Mutating a nanobody against a Methanospirillum HEAT repeat protein

The target is a HEAT repeat domain-containing protein from Methanospirillum.

Target sequence: MEKKNISQKNHSSNNSLLSVAFDLIFRKGRSPPSCPNPDKSALCLRIQSMVPGSSDELCIQAIDRVRKLSIDSYDISVDYLQGSYGDDEQAIESAIKMLSDKNPGFSEDEYVKAFEVGMMWAGFA

Starting nanobody, numbered sequentially along the chain: QVQLVETGGGLVQPGGSLRLSCAASGFRSYNYGMGWARQVPGKGLEWVSYIALLNRAYYQDSVKGRFTISRDNAKSTVYLQMNSLKPEDTAVYYCATGVLLGDDELVPYSWGQGTQVTVSS

All structures and changes in binding described here are computed predictions, not measurements.

1. E105D, in the nanobody's CDR3, is predicted to leave binding about the same. The mutation keeps the negative charge and shortens the side chain by one carbon, and neither version holds a steady contact with the target. The pose shifts and binder L54 settles against target I96, with no net benefit. The starting sequence remains the working design.

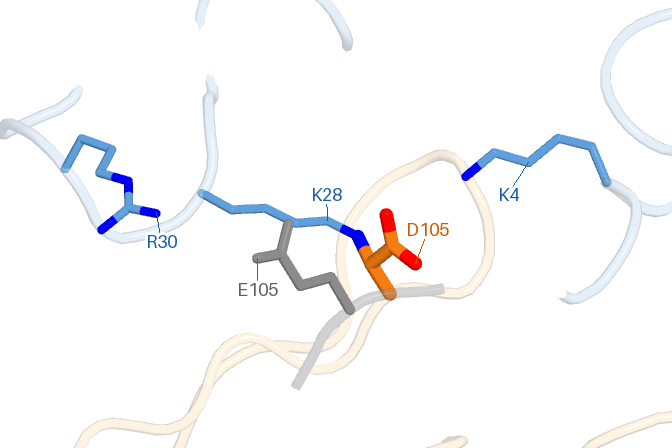
E105D near target K4, K28 and R30, with the old side chain in gray, the new one in orange and target residues in blue. Here and below, any dashes link polar atoms that lie close in one sampled model; the text follows the consensus of the predictions, so the two can differ.

2. Y32I/A57I is expected to reduce affinity sharply. Y32, in CDR1, lies against target M119 and F124, a hydrophobic patch on a helix, while A57 in CDR2 has no lasting contact. The double mutant cannot be placed confidently on the target, so there are no new contacts to interpret. Losing the aromatic ring is a plausible cause, but this round cannot separate the mutations. Both are dropped.

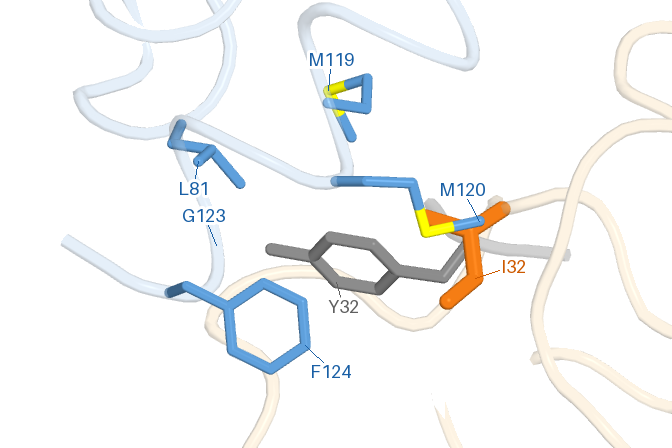
Y32I with target L81, M119, M120, G123 and F124.

3. With L54K, in CDR2, binding is predicted to diminish. The leucine only grazes target I92, E93, I96 and V112, whereas the lysine forms a salt bridge with target E108. An exposed ion pair often gains little over leaving both charges in water, and this one may not repay putting a charge beside a mostly hydrophobic surface. L54 stays.

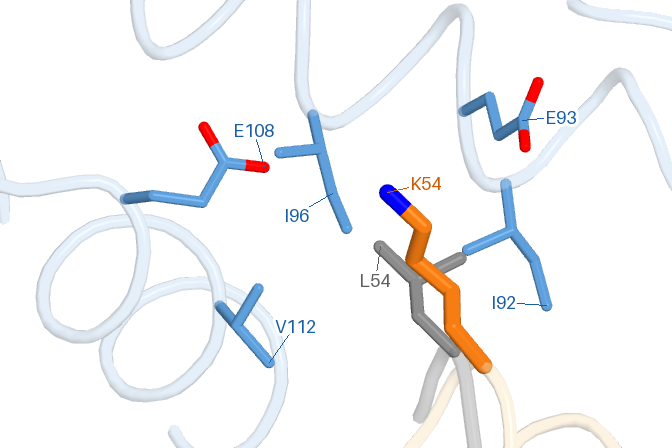
L54K with target I92, E93, I96, E108 and V112.

4. Y32I by itself is predicted to diminish binding severely. The tyrosine's packing against target M119 and F124 again gives way to a complex with no reliable pose, so A57I is not needed for the large drop in round 2. Isoleucine is hydrophobic, but it is shorter and branches next to the backbone, and it probably cannot cover the surface that a flat ring does. The working design keeps Y32.

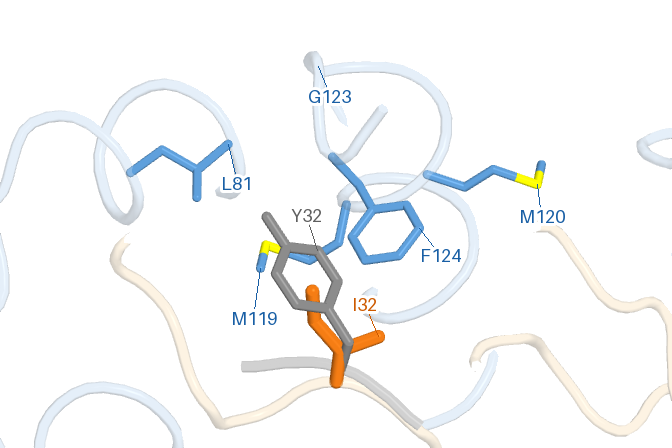
Y32I alone, with target L81, M119, M120, G123 and F124.

5. Y30R, in CDR1, is expected to enhance affinity. The tyrosine makes only glancing contact with target Y80 and I92. The arginine packs against I92, and binder L54 now does so too. Arginine's long hydrocarbon stem can lie on a nonpolar residue while its charged tip stays exposed, and the nearby acidic target loop of D87, D88 and E89 may favor that charge. Y30R joins the working design.

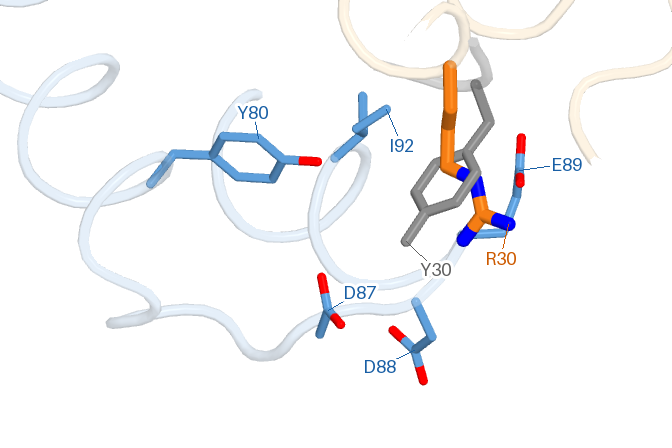
Y30R with target Y80, D87, D88, E89 and I92.

6. For Y32V/R56Y, the prediction is greatly diminished binding. In the working design, Y32 covers target M119, M120 and F124, but valine reaches only F124. In CDR2, R56 gives up its salt bridge with target D109, and the tyrosine instead packs against target K4, E108 and V112 and hydrogen bonds to E108. The pose shifts: binder V2 and F27 leave F124, V99 moves from target V117 to M120, and L54 picks up I96. Either the smaller side chain at 32 or the lost charge at 56 could be responsible, and neither mutation is kept.

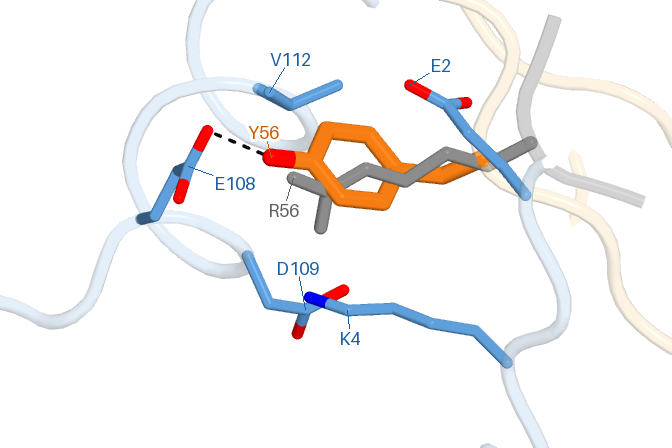
R56Y with target E2, K4, E108, D109 and V112.

7. R56K is predicted to boost binding. Lysine forms the same salt bridge with target D109 as arginine, so a positive charge still faces this acidic helix residue. The smaller charged group may fit more comfortably, but the contacts themselves do not explain the gain. The working design now carries Y30R/R56K.

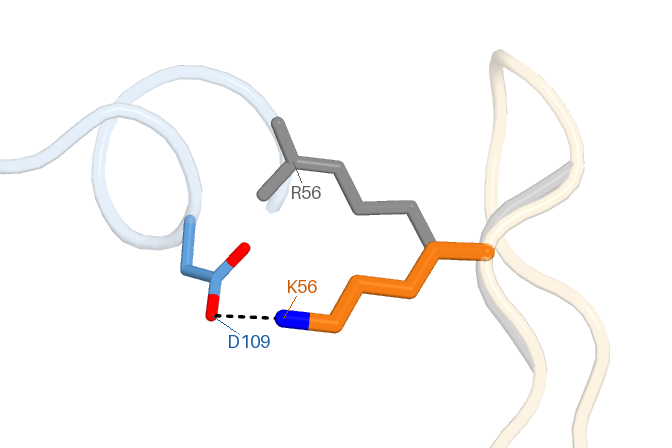
R56K with target D109, with the old binder laid onto the new pose.

8. A large reduction in affinity is expected from A52V. This CDR2 alanine just brushes target V112 and E116, and with valine there is no trustworthy pose. Its neighbors Y50 and L53 both hydrogen bond to E116 in the starting complex, so the added methyl groups may crowd a close approach or distort the loop. Light contact need not mean spare room. A52 is retained.

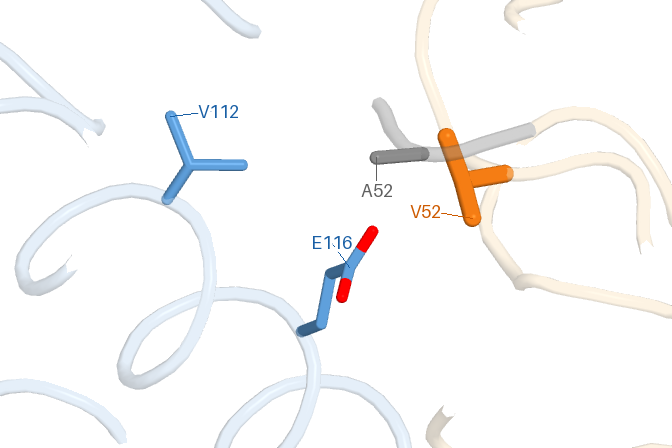
A52V with target V112 and E116.

9. N31D/P108G is expected to enhance affinity. In CDR1, the aspartate does what the asparagine did, hydrogen bonding to target Y80 and packing against Y80 and M119. In CDR3, P108 has a backbone hydrogen bond to the target's R30, while the glycine has no steady contact. Elsewhere, the binder's own R30 gains a hydrogen bond to the backbone of target D88, and the backbone of L100 recovers one to target K113. A carboxylate may be a better acceptor for the Y80 hydroxyl, or glycine may let CDR3 relax, but neither mutation can be credited alone. Both enter the working design.

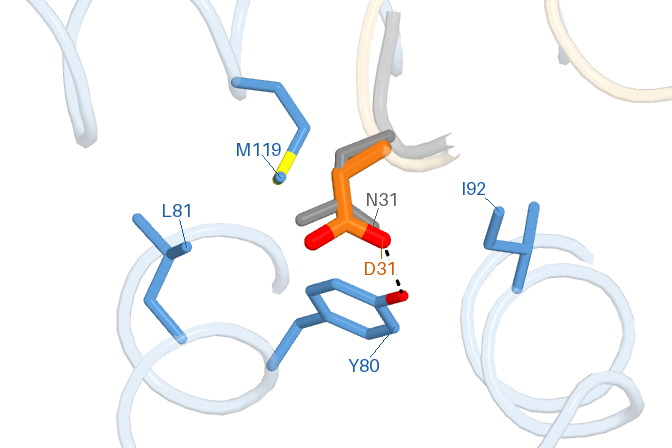
N31D with target Y80, L81, I92 and M119.

10. Y32V, now without a partner mutation, is predicted to diminish binding drastically. Valine keeps the contact with target F124 but loses M119 and M120. Binder V2 also leaves F124, and binder R30 loses its bond to the target D88 backbone. Together with Y32I, this suggests that position 32 needs the reach and breadth of the ring as well as its hydrophobicity. Valine could therefore account for much of the loss in round 6, which leaves the effect of R56Y unknown. Y32 stays.

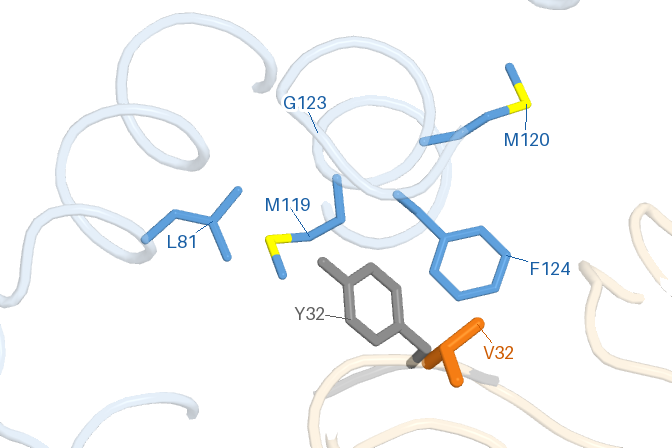
Y32V with target L81, M119, M120, G123 and F124.

11. Affinity is expected to hold about steady with T97L, at the base of CDR3. Threonine packs against target F124, and leucine extends that contact to M120. Meanwhile, binder R30 loses its bond to the target D88 backbone, V99 comes off target V117, and D103 loses a salt bridge with target K113. The extra packing may be offset by these losses, and the working design keeps T97.

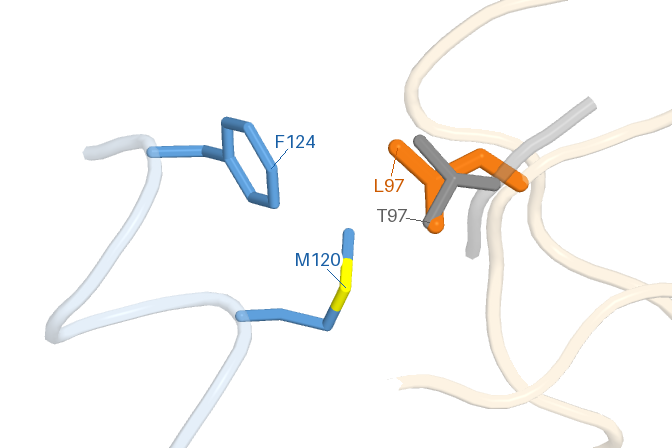
T97L with target M120 and F124.

12. L53I, in CDR2, makes little predicted difference to binding. Both isomers pack against target F115 and E116 and make a backbone hydrogen bond to E116. Leucine also touches target I92, while isoleucine touches V112 instead. One hydrophobic contact replaces another and the backbone bond survives, which probably explains the tolerance. The mutation is not carried forward.

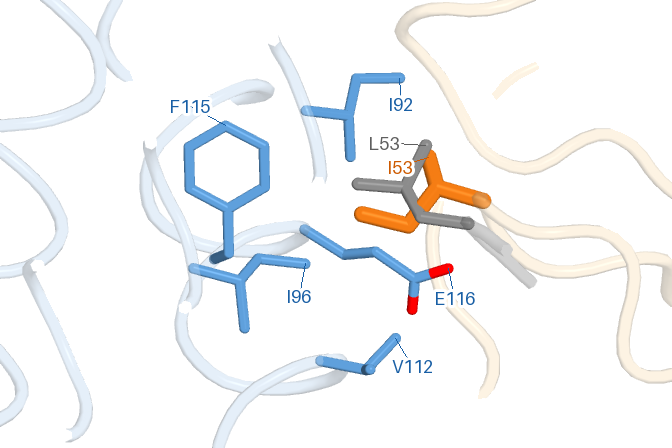
L53I with target I92, I96, V112, F115 and E116.

13. Y32D/L54S is expected to reduce affinity dramatically. Beforehand, Y32 rests on target M119, M120 and F124, and L54 rests on target E93. Afterward, no confident placement is found. A short, charged side chain is a poor match for methionines and phenylalanine, so Y32D is the likelier cause given the earlier results at that position, though L54S may contribute. Both are discarded.

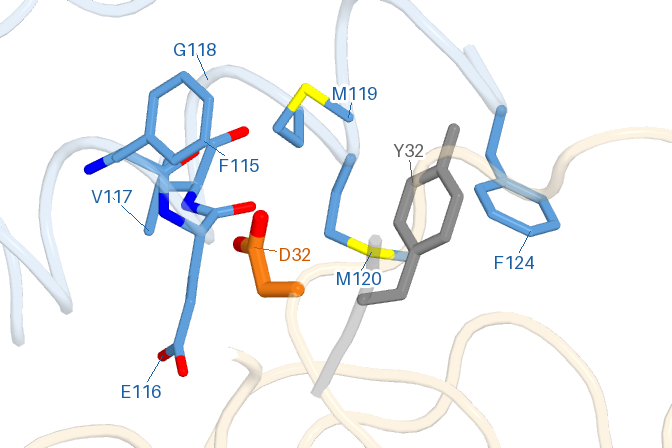
Y32D with target F115 through M120 and F124, with the variant laid onto the earlier design's pose.

14. Y58W, in CDR2, is predicted to leave binding essentially unchanged. Tyrosine and tryptophan alike only skim target D109, so the larger ring seems to find no new surface to cover. Binder R30 loses its bond to the target D88 backbone and D103 loses its salt bridge with target K113, at no evident cost. Y58 remains.

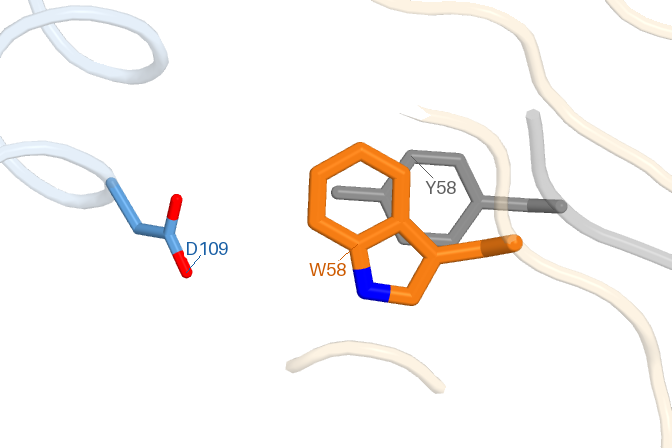
Y58W with target D109.

15. No real change in affinity is expected from G102A, in CDR3. The glycine lies at the fringe of target R27 and K113, and the alanine packs against target D23. The salt bridges from binder D103 to K113 and from binder D104 to R27 both disappear. The methyl group may nudge the loop into a different but similarly favorable arrangement. The working design keeps glycine.

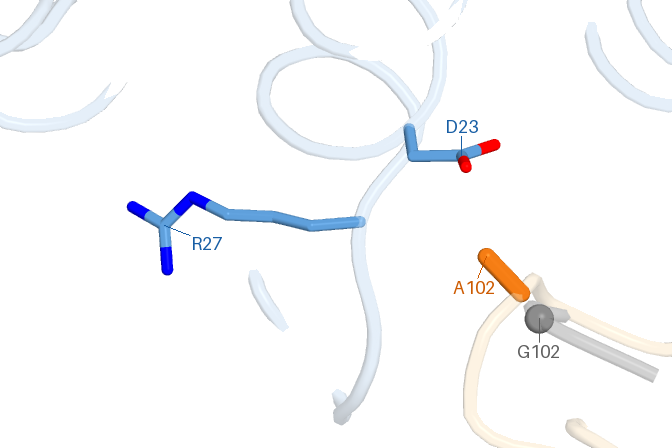
G102A with target D23 and R27.

16. T97R leaves predicted binding roughly where it is. The arginine makes no steady contact, so the threonine's packing against target F124 is gone, and binder V2, F27 and Y32 lose F124 as well. The contacts do not explain why this costs so little. It does suggest that F124 matters less than its many partners imply, and that the value of Y32 lies more with the methionines. The mutation is not kept.

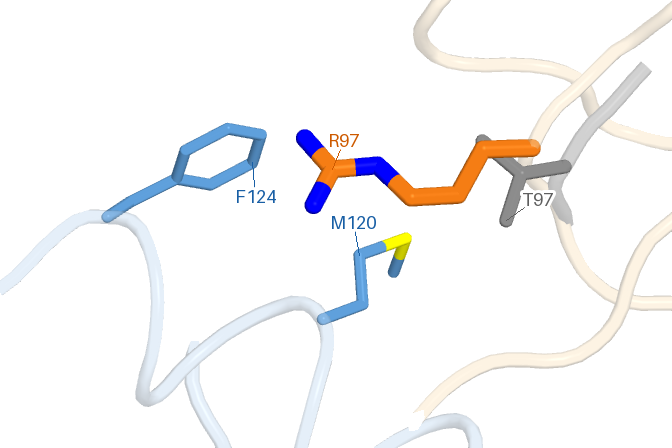
T97R with target M120 and F124.

The best design overall is Y30R/N31D/R56K/P108G. It has a confidently modelled interface and is predicted to bind far better than the starting nanobody.

Final sequence: QVQLVETGGGLVQPGGSLRLSCAASGFRSRDYGMGWARQVPGKGLEWVSYIALLNKAYYQDSVKGRFTISRDNAKSTVYLQMNSLKPEDTAVYYCATGVLLGDDELVGYSWGQGTQVTVSS

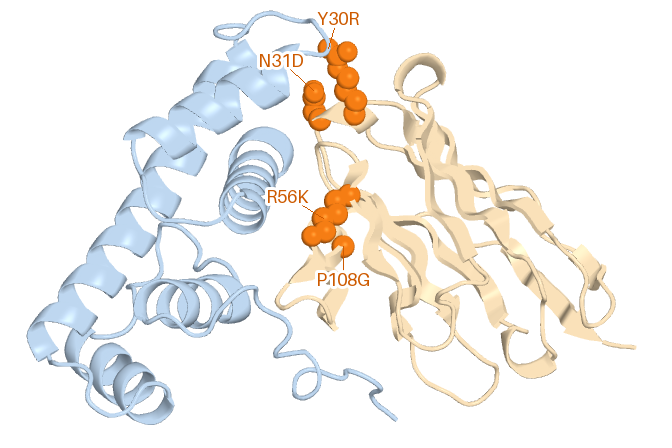
The whole final complex, with the target in pale blue, the binder in pale orange and the side chains that differ from the start as orange spheres.

Against this target, the predictions most clearly favor keeping the tyrosine at binder position 32, across the helical patch of M119, M120 and F124. Every variant that replaces it is expected to lose a great deal of affinity, although no other aromatic residue was tried. Next to it, D31 hydrogen bonds to target Y80. Arginine is favored over tyrosine at 30, where it ends up bonding to the backbone of target D87 and D88, while binder R28 pairs with D87.

In CDR2, the predictions favor alanine at 52, leucine or isoleucine at 53 against target F115 and E116, and leucine over lysine at 54. Binder Y50 and the backbone of 53 supply hydrogen bonds to E116. At 56, a positive charge suits target D109, with lysine preferred to arginine.

CDR3 appears more forgiving. Glycine at 108 is favored in combination with D31, the substitutions tried at 97, 102 and 105 are neutral, and the salt bridges to target K113 and R27 can be lost with little predicted effect. The changes to avoid are a smaller aliphatic or acidic side chain at 32, added bulk at 52, and lysine at 54, even though it makes a new salt bridge.